A two-helix minibinder for an RsbRD N-terminal domain protein

The target is a bacterial RsbT co-antagonist protein RsbRD N-terminal domain-containing protein: MERMAEKESYLSPVSKKLVEMIEKDAKNLASAYLQEVKKHPNLPTYHSLPEKEVYERAYQVYSQLERWISYELESEKMREHWIELGRQRRLEGFSLPEIFLSLCLERKQLWNKIQAEGLLDNALDLYQALELYNRIVTFFDRALYYAIIGYYS

The starting binder has 65 residues: MQPYIDFVKRFIRQFKAHYRIIEGLAEENGYDDQLLEVLEFAQEYIDQLERQLRRLEREKAEMQQ

The two are predicted to dock like this:
Amino acid sequence: MERMAEKESYLSPVSKKLVEMIEKDAKNLASAYLQEVKKHPNLPTYHSLPEKEVYERAYQVYSQLERWISYELESEKMREHWIELGRQRRLEGFSLPEIFLSLCLERKQLWNKIQAEGLLDNALDLYQALELYNRIVTFFDRALYYAIIGYYS
Amino acid sequence: MQPYIDFVKRFIRQFKAHYRIIEGLAEENGYDDQLLEVLEFAQEYIDQLERQLRRLEREKAEMQQ
Repeated sequence: MERMAEKESYLSPVSKKLVEMIEKDAKNLASAYLQEVKKHPNLPTYHSLPEKEVYERAYQVYSQLERWISYELESEKMREHWIELGRQRRLEGFSLPEIFLSLCLERKQLWNKIQAEGLLDNALDLYQALELYNRIVTFFDRALYYAIIGYYS
Repeated sequence: MQPYIDFVKRFIRQFKAHYRIIEGLAEENGYDDQLLEVLEFAQEYIDQLERQLRRLEREKAEMQQ
């Protein structure tokens, strides 16, 4: 049986330029995320956290975006990370709907950034921007899936 | 316009597949109320995406006149 890892490494690469653009803006993205969290009525546990902690959780994702969305497929380390995150969120008193909504808000800031840069208005940039966003969606979908598993483990 | 429409169609298909996976987790966990609420939120998001797709398709059809 052939190994899938080498075939998977030929999936279209994410534009390094676009990822770096986002990572350089991580402070603004984390601030926007924090404001969205503060406004959202269905995130009561997040409202009780220090604002610095809410900000820092998002900042760590945005400032290291390439690491989180890389072509590394189904790595054991990443699965264990997301599972442990789910366990910790349960211990901290978060509900699963809150975890879902918080991940949606994190993803939303990335979409807003892509739109604000005009990347969807230029034919040359369009395919790269959509491919990047597909990788971002995949990351958040996997994070939720394994967080749910961890939440009940 | 068509590449964007194709992307939205793909995104809806992928999110519906994700929804079905979460449904499986809900069954495995005795249909816990928290997972049911996640599914409710996810279904609302799918509905929003499908409305967006229909708007884009109408706009494309109008531009072809």

The site is largely helical. The binder's first helix runs from target L126 and Y127, past L130, V137 and the acidic D141, to Y145, I148 and Y152. Its second helix returns across target L96, P97 and F100. All structures and binding outcomes here are computed predictions, not measurements. Each variant is made from the baseline, the best design so far.

I21->K is likely an improvement. Lysine on the first helix rests against target Y145, as isoleucine does, and binder L25 now also reaches target I149. A long chain ending in a positive charge may suit the aromatic ring. This variant becomes the baseline.

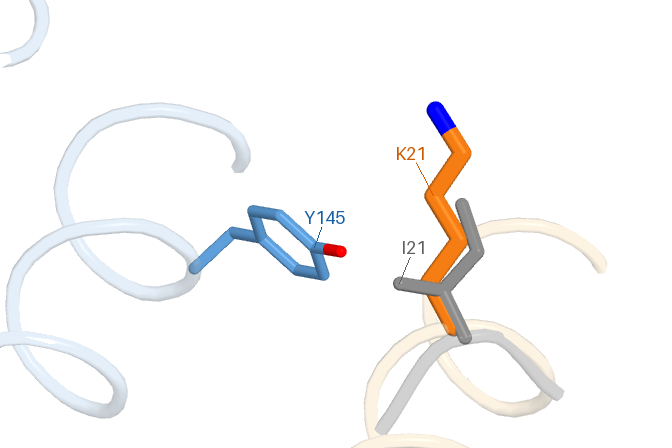
I21->K beside Y145, with the old side chain gray, the new one orange and target residues blue. Here and below, any dashes link polar atoms that lie close in one sampled model; some don't hold up in repeat predictions, and the text doesn't count them.

Probably, F7->D + L25->Q + D32->S leaves the binder holding the target far less tightly. In the baseline, F7 lies on target L130 and Y133, L25 covers Y145, I148 and I149, and the loop residue D32 hydrogen-bonds to Y152. No reliable pose emerges, and the cost of making two hydrophobic positions polar cannot be separated from the loop change.

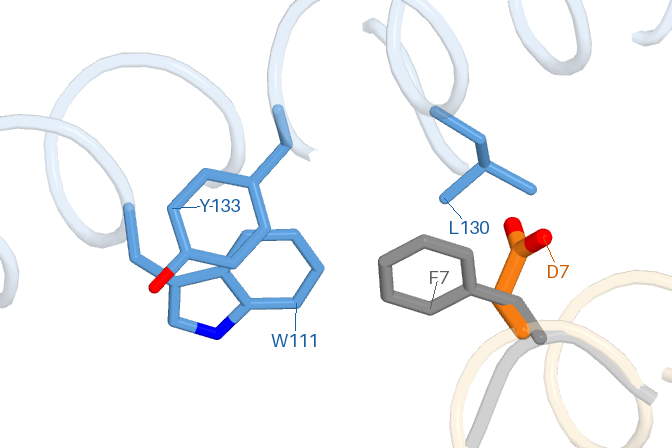
F7->D overlaid on the baseline pose, near target W111, L130 and Y133.

V38->F + Y45->E greatly weakens predicted affinity. On the second helix, F38 keeps target F100 but exchanges L96 and P97 for L144, and binder Q34 loses its hydrogen bond to target Y151. E45 forms a salt bridge with target R107, which tyrosine only grazes. The new charge pair apparently cannot make up for the disturbed packing.

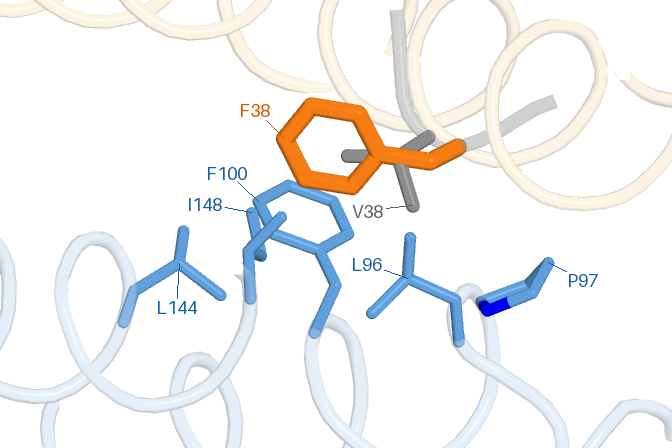
V38->F among target L96, P97, F100, L144 and I148.

Modelled affinity after L25->V stands below that of the baseline. Valine still meets target Y145 and I149 but loses I148. Hydrophobic character alone seems insufficient here without leucine's reach.

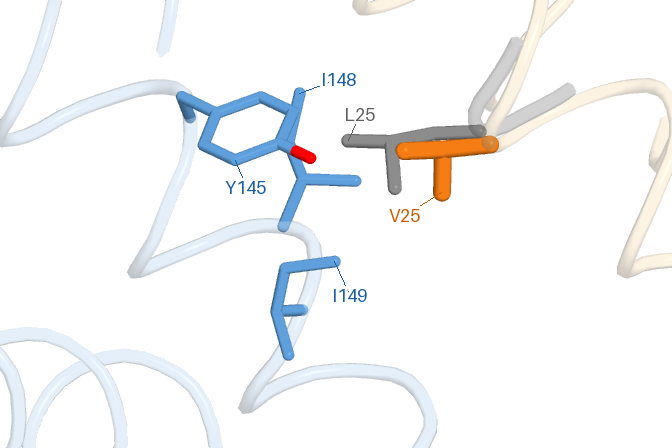
L25->V beside target Y145, I148 and I149.

If the binder takes on R10->D + L35->Y + Y45->R, its engagement will likely be severely impaired. R10 and Y45 only brush the target, whereas L35 sits among target L96, I148 and Y152. Tyrosine may crowd that space, although the variant has no dependable pose and also alters charge.

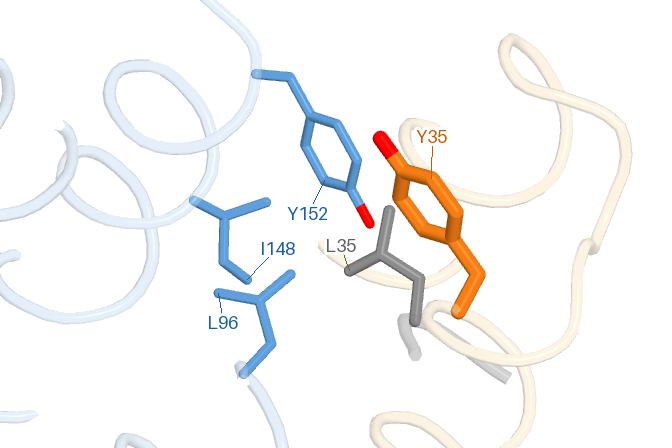
L35->Y overlaid on the baseline pose, near target L96, I148 and Y152.

I22->R is likely a major setback. Isoleucine on the first helix lies against target I148, and with arginine the binder can no longer be placed with confidence. This nonpolar contact probably offers neither room for a longer chain nor a partner for its charge.

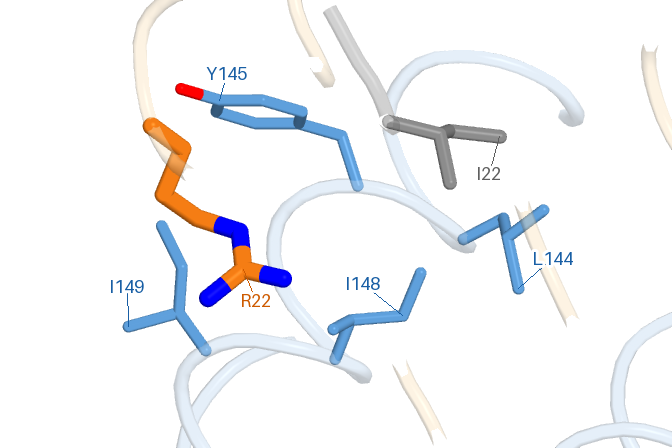
I22->R overlaid on the baseline pose, near target L144, Y145, I148 and I149.

Probably, F7->H + F41->W makes binding much weaker. A smaller, more polar ring replaces the one on target L130 and Y133, and a larger ring replaces the one on P97, F100 and L101. No convincing complex results, and this variant alone cannot say which substitution matters.

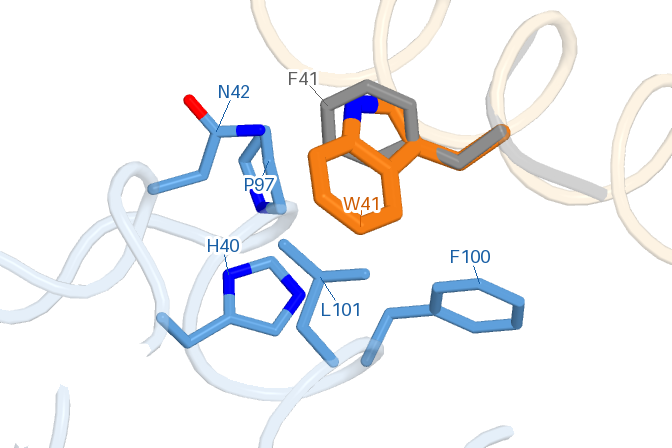
F41->W overlaid on the baseline pose, near target P97, F100 and L101.

N29->V + L35->Y + V38->I lowers computed affinity. The binder settles differently: position 29 leaves target Y152, position 35 moves from L96, I148 and Y152 to P97 and F100, and position 38 trades L96 and P97 for L101 and C104 while keeping F100. These contacts seem a poor replacement for the original fit.

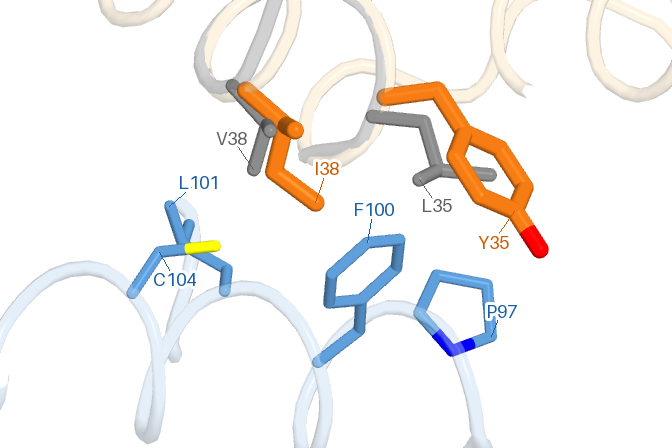
V38->I + L35->Y near target P97, F100, L101 and C104, with the old binder overlaid on the new pose.

Predicted affinity after F7->S + L35->E falls far below the baseline's. Serine removes the ring that covers target L130 and Y133, and glutamate brings a charge to the leucine site by L96, I148 and Y152. The pose is uncertain, but each helix plausibly loses a hydrophobic anchor.

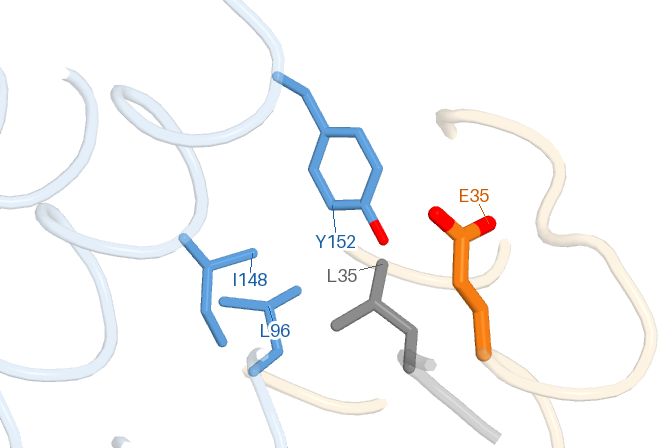
L35->E overlaid on the baseline pose, near target L96, I148 and Y152.

With H18->F + A42->I, engagement with the target will likely be enhanced. F18 keeps histidine's contact with target D141 and adds L144, while I42 presents more nonpolar surface than alanine to F100. Elsewhere, binder R10 gains a salt bridge to target E131, and binder F15 shifts from F100 to V137. Fuller packing may explain the gain, and both substitutions enter the baseline.

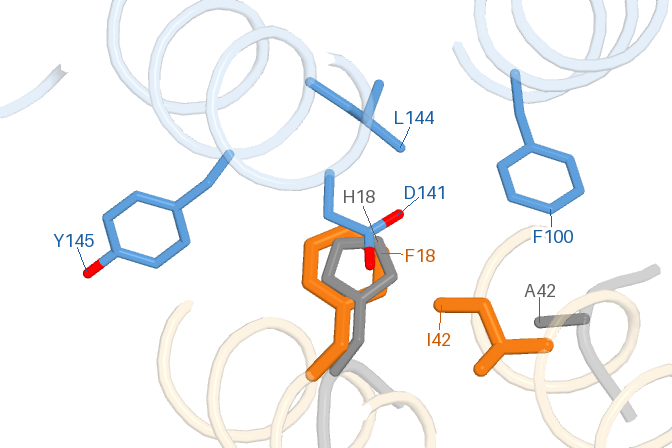
H18->F + A42->I with target F100, D141, L144 and Y145.

F41->W alone is likely a wash and is not kept. Tryptophan retains target P97 and F100 but gives up L101. This tolerance points to F7->H as the trouble in the earlier pairing, though the baseline has since changed.

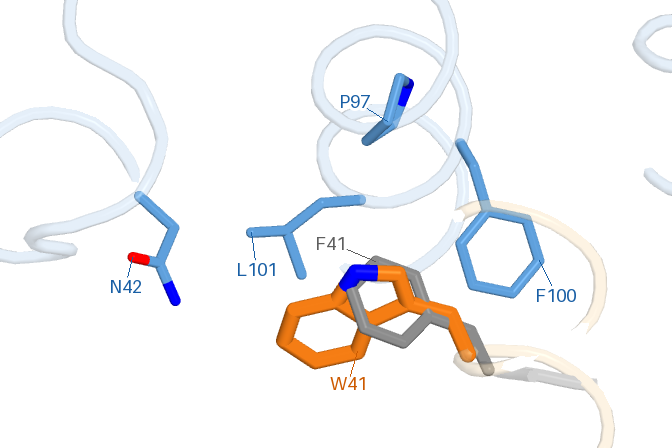
F41->W beside target P97, F100 and L101.

Probably, P3->I + F11->L tightens binding. Near the start of the first helix, proline only skims target L130, whereas isoleucine lies against A123, L126 and Y127. L11 keeps target Y133 but releases N134 and V137. Binder F7 gains target W111, and binder Q14 hydrogen-bonds to the N134 backbone. This end of the helix may be better seated, and both substitutions are carried forward.

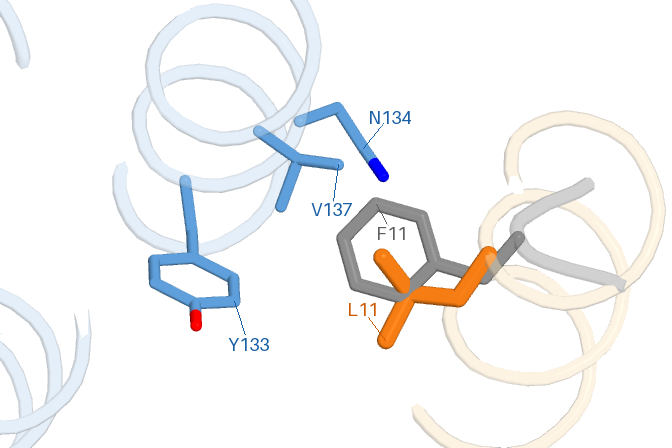
F11->L beside target Y133, N134 and V137.

F18->H + D33->P leaves predicted affinity about as it is, and the baseline stays. Histidine touches target D141 and L144 just as phenylalanine does, and position 33, at the start of the second helix, makes no lasting contact either way. Phenylalanine thus looks dispensable, which hints that A42->I supplies the earlier gain.

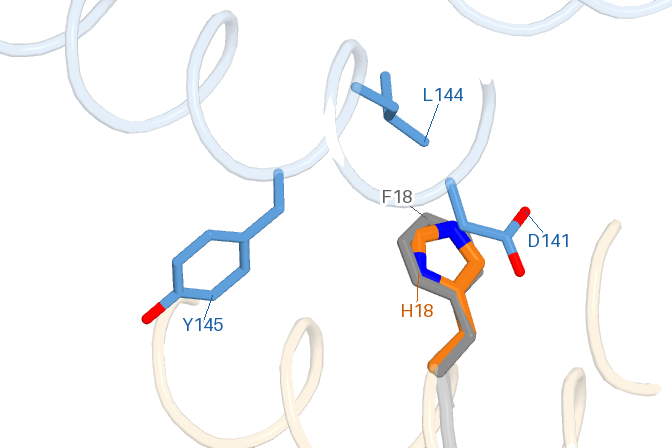
F18->H beside target D141, L144 and Y145.

Computed affinity after Q34->E + M63->A stands roughly level with the baseline's, and neither is adopted. Glutamate, similar in shape to glutamine, preserves the packing around target S95 to P97 and the hydrogen bonds to Y151 and the L96 backbone. Binder position 63 has no steady partner before or after.

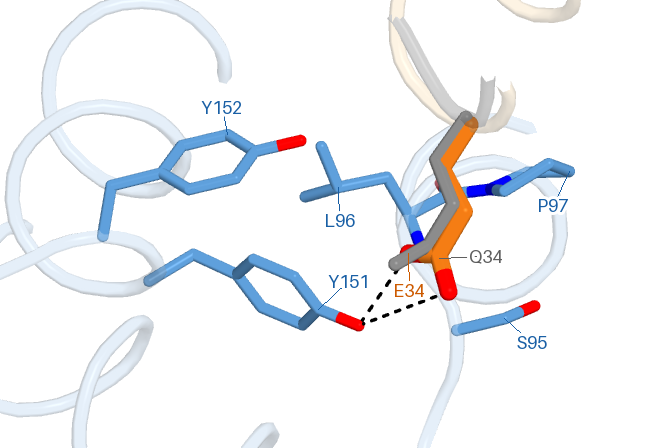
Q34->E among target S95, L96, P97, Y151 and Y152.

If the binder takes on F15->Q + F18->H + F41->M, its engagement will likely be strengthened. Position 15 exchanges packing on target R107 and V137 for a hydrogen bond to D141. H18 stays on D141 but leaves L144, and M41 holds P97 and F100 without L101. Polar neighbours may suit the target's aspartate better than two phenyl rings, though no single substitution can be credited. All three join the baseline.

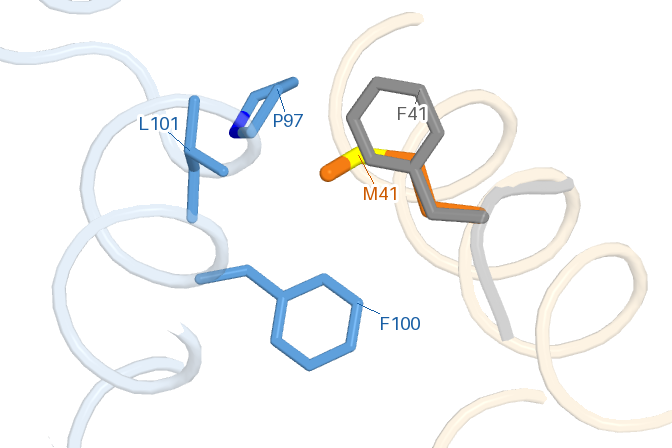
F41->M beside target P97, F100 and L101.

Y4->E + Q34->F is likely a large setback. A charged side chain replaces the ring on target L130, and phenylalanine cannot reproduce the hydrogen bonds from Q34 to target Y151 and the L96 backbone. Without a trustworthy pose, either loss remains a possible cause.

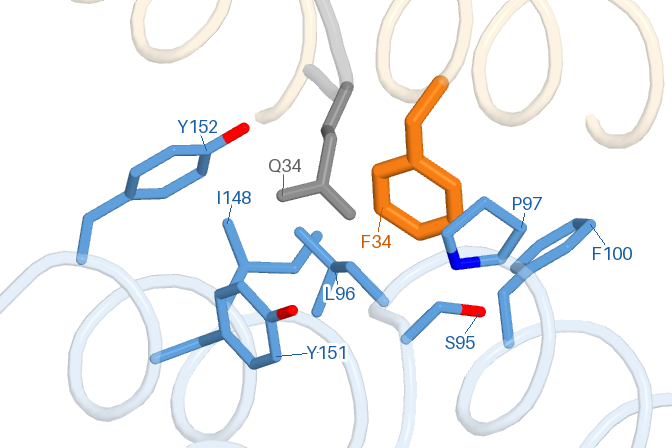
Q34->F with target S95, L96, P97 and Y151.

Probably, R10->P + D32->K leaves the binder far more loosely attached. Proline removes the side chain resting on target N134 and may distort the first helix. Lysine reverses the charge of the loop residue that hydrogen-bonds to target Y152. The model finds no clear arrangement to distinguish these effects.

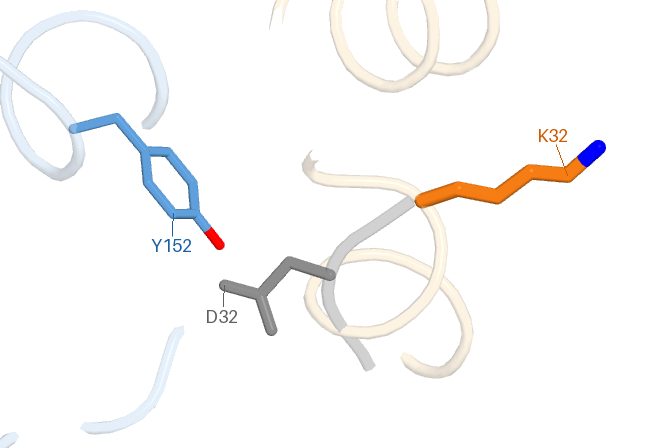
D32->K overlaid on the baseline pose, beside target Y152.

Y4->R + D32->F sharply weakens expected affinity. In an altered pose, position 4 leaves target L130 for Y127 and a hydrogen bond to the A123 backbone, while position 32 abandons Y152 for P97. The original residues may help hold the two ends of the interface in register.

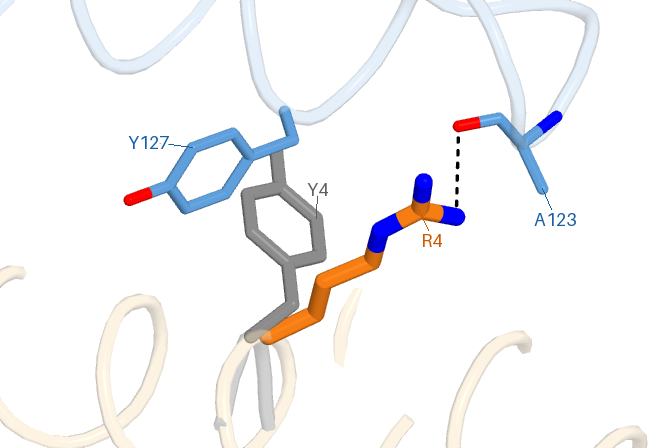
Y4->R near target A123 and Y127, with the old binder overlaid on the new pose.

The best design carries P3->I + F11->L + F15->Q + I21->K + F41->M + A42->I, with histidine restored at position 18. Its interface is confidently modelled, and it is predicted to bind far better than the start: MQIYIDFVKRLIRQQKAHYRKIEGLAEENGYDDQLLEVLEMIQEYIDQLERQLRRLEREKAEMQQ

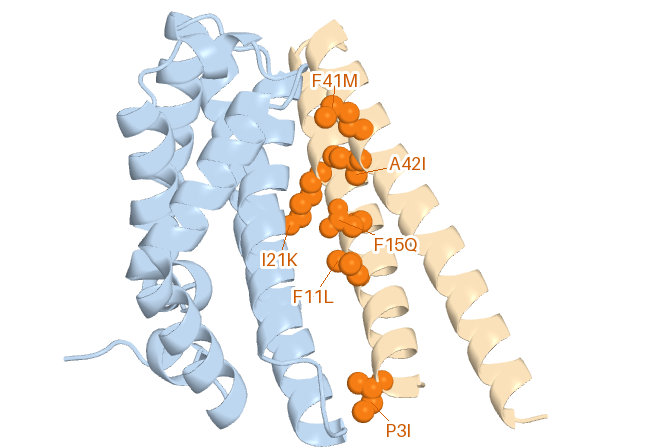
The final complex, with the target pale blue, the binder pale orange and side chains that differ from the start as orange spheres.

The predictions favor a binder with hydrophobic packing at both ends of the site and a polar middle. At one end, binder I3, Y4, F7 and L11 cover the target from A123 to V137. At the other, aliphatic I22, L25, L35 and V38 fit around target I148 and L96, with nonpolar M41 and I42 on F100. Between them, binder Q14 and Q15 hydrogen-bond to target N134 and D141. Lysine is preferred to isoleucine at binder position 21, beside target Y145, and hydrogen-bond acceptors at 32 and 34 suit target Y152, Y151 and the L96 backbone.

There is latitude for histidine or phenylalanine at binder position 18, glutamine or glutamate at 34, and several large nonpolar residues at 41. The clearest things to avoid are arginine at 22 and the shorter valine at 25. Combined substitutions also argue, less directly, against polar residues at 7, charge at 4 or 35, aromatic bulk at 34, 35 or 38, proline at 10, and replacing D32.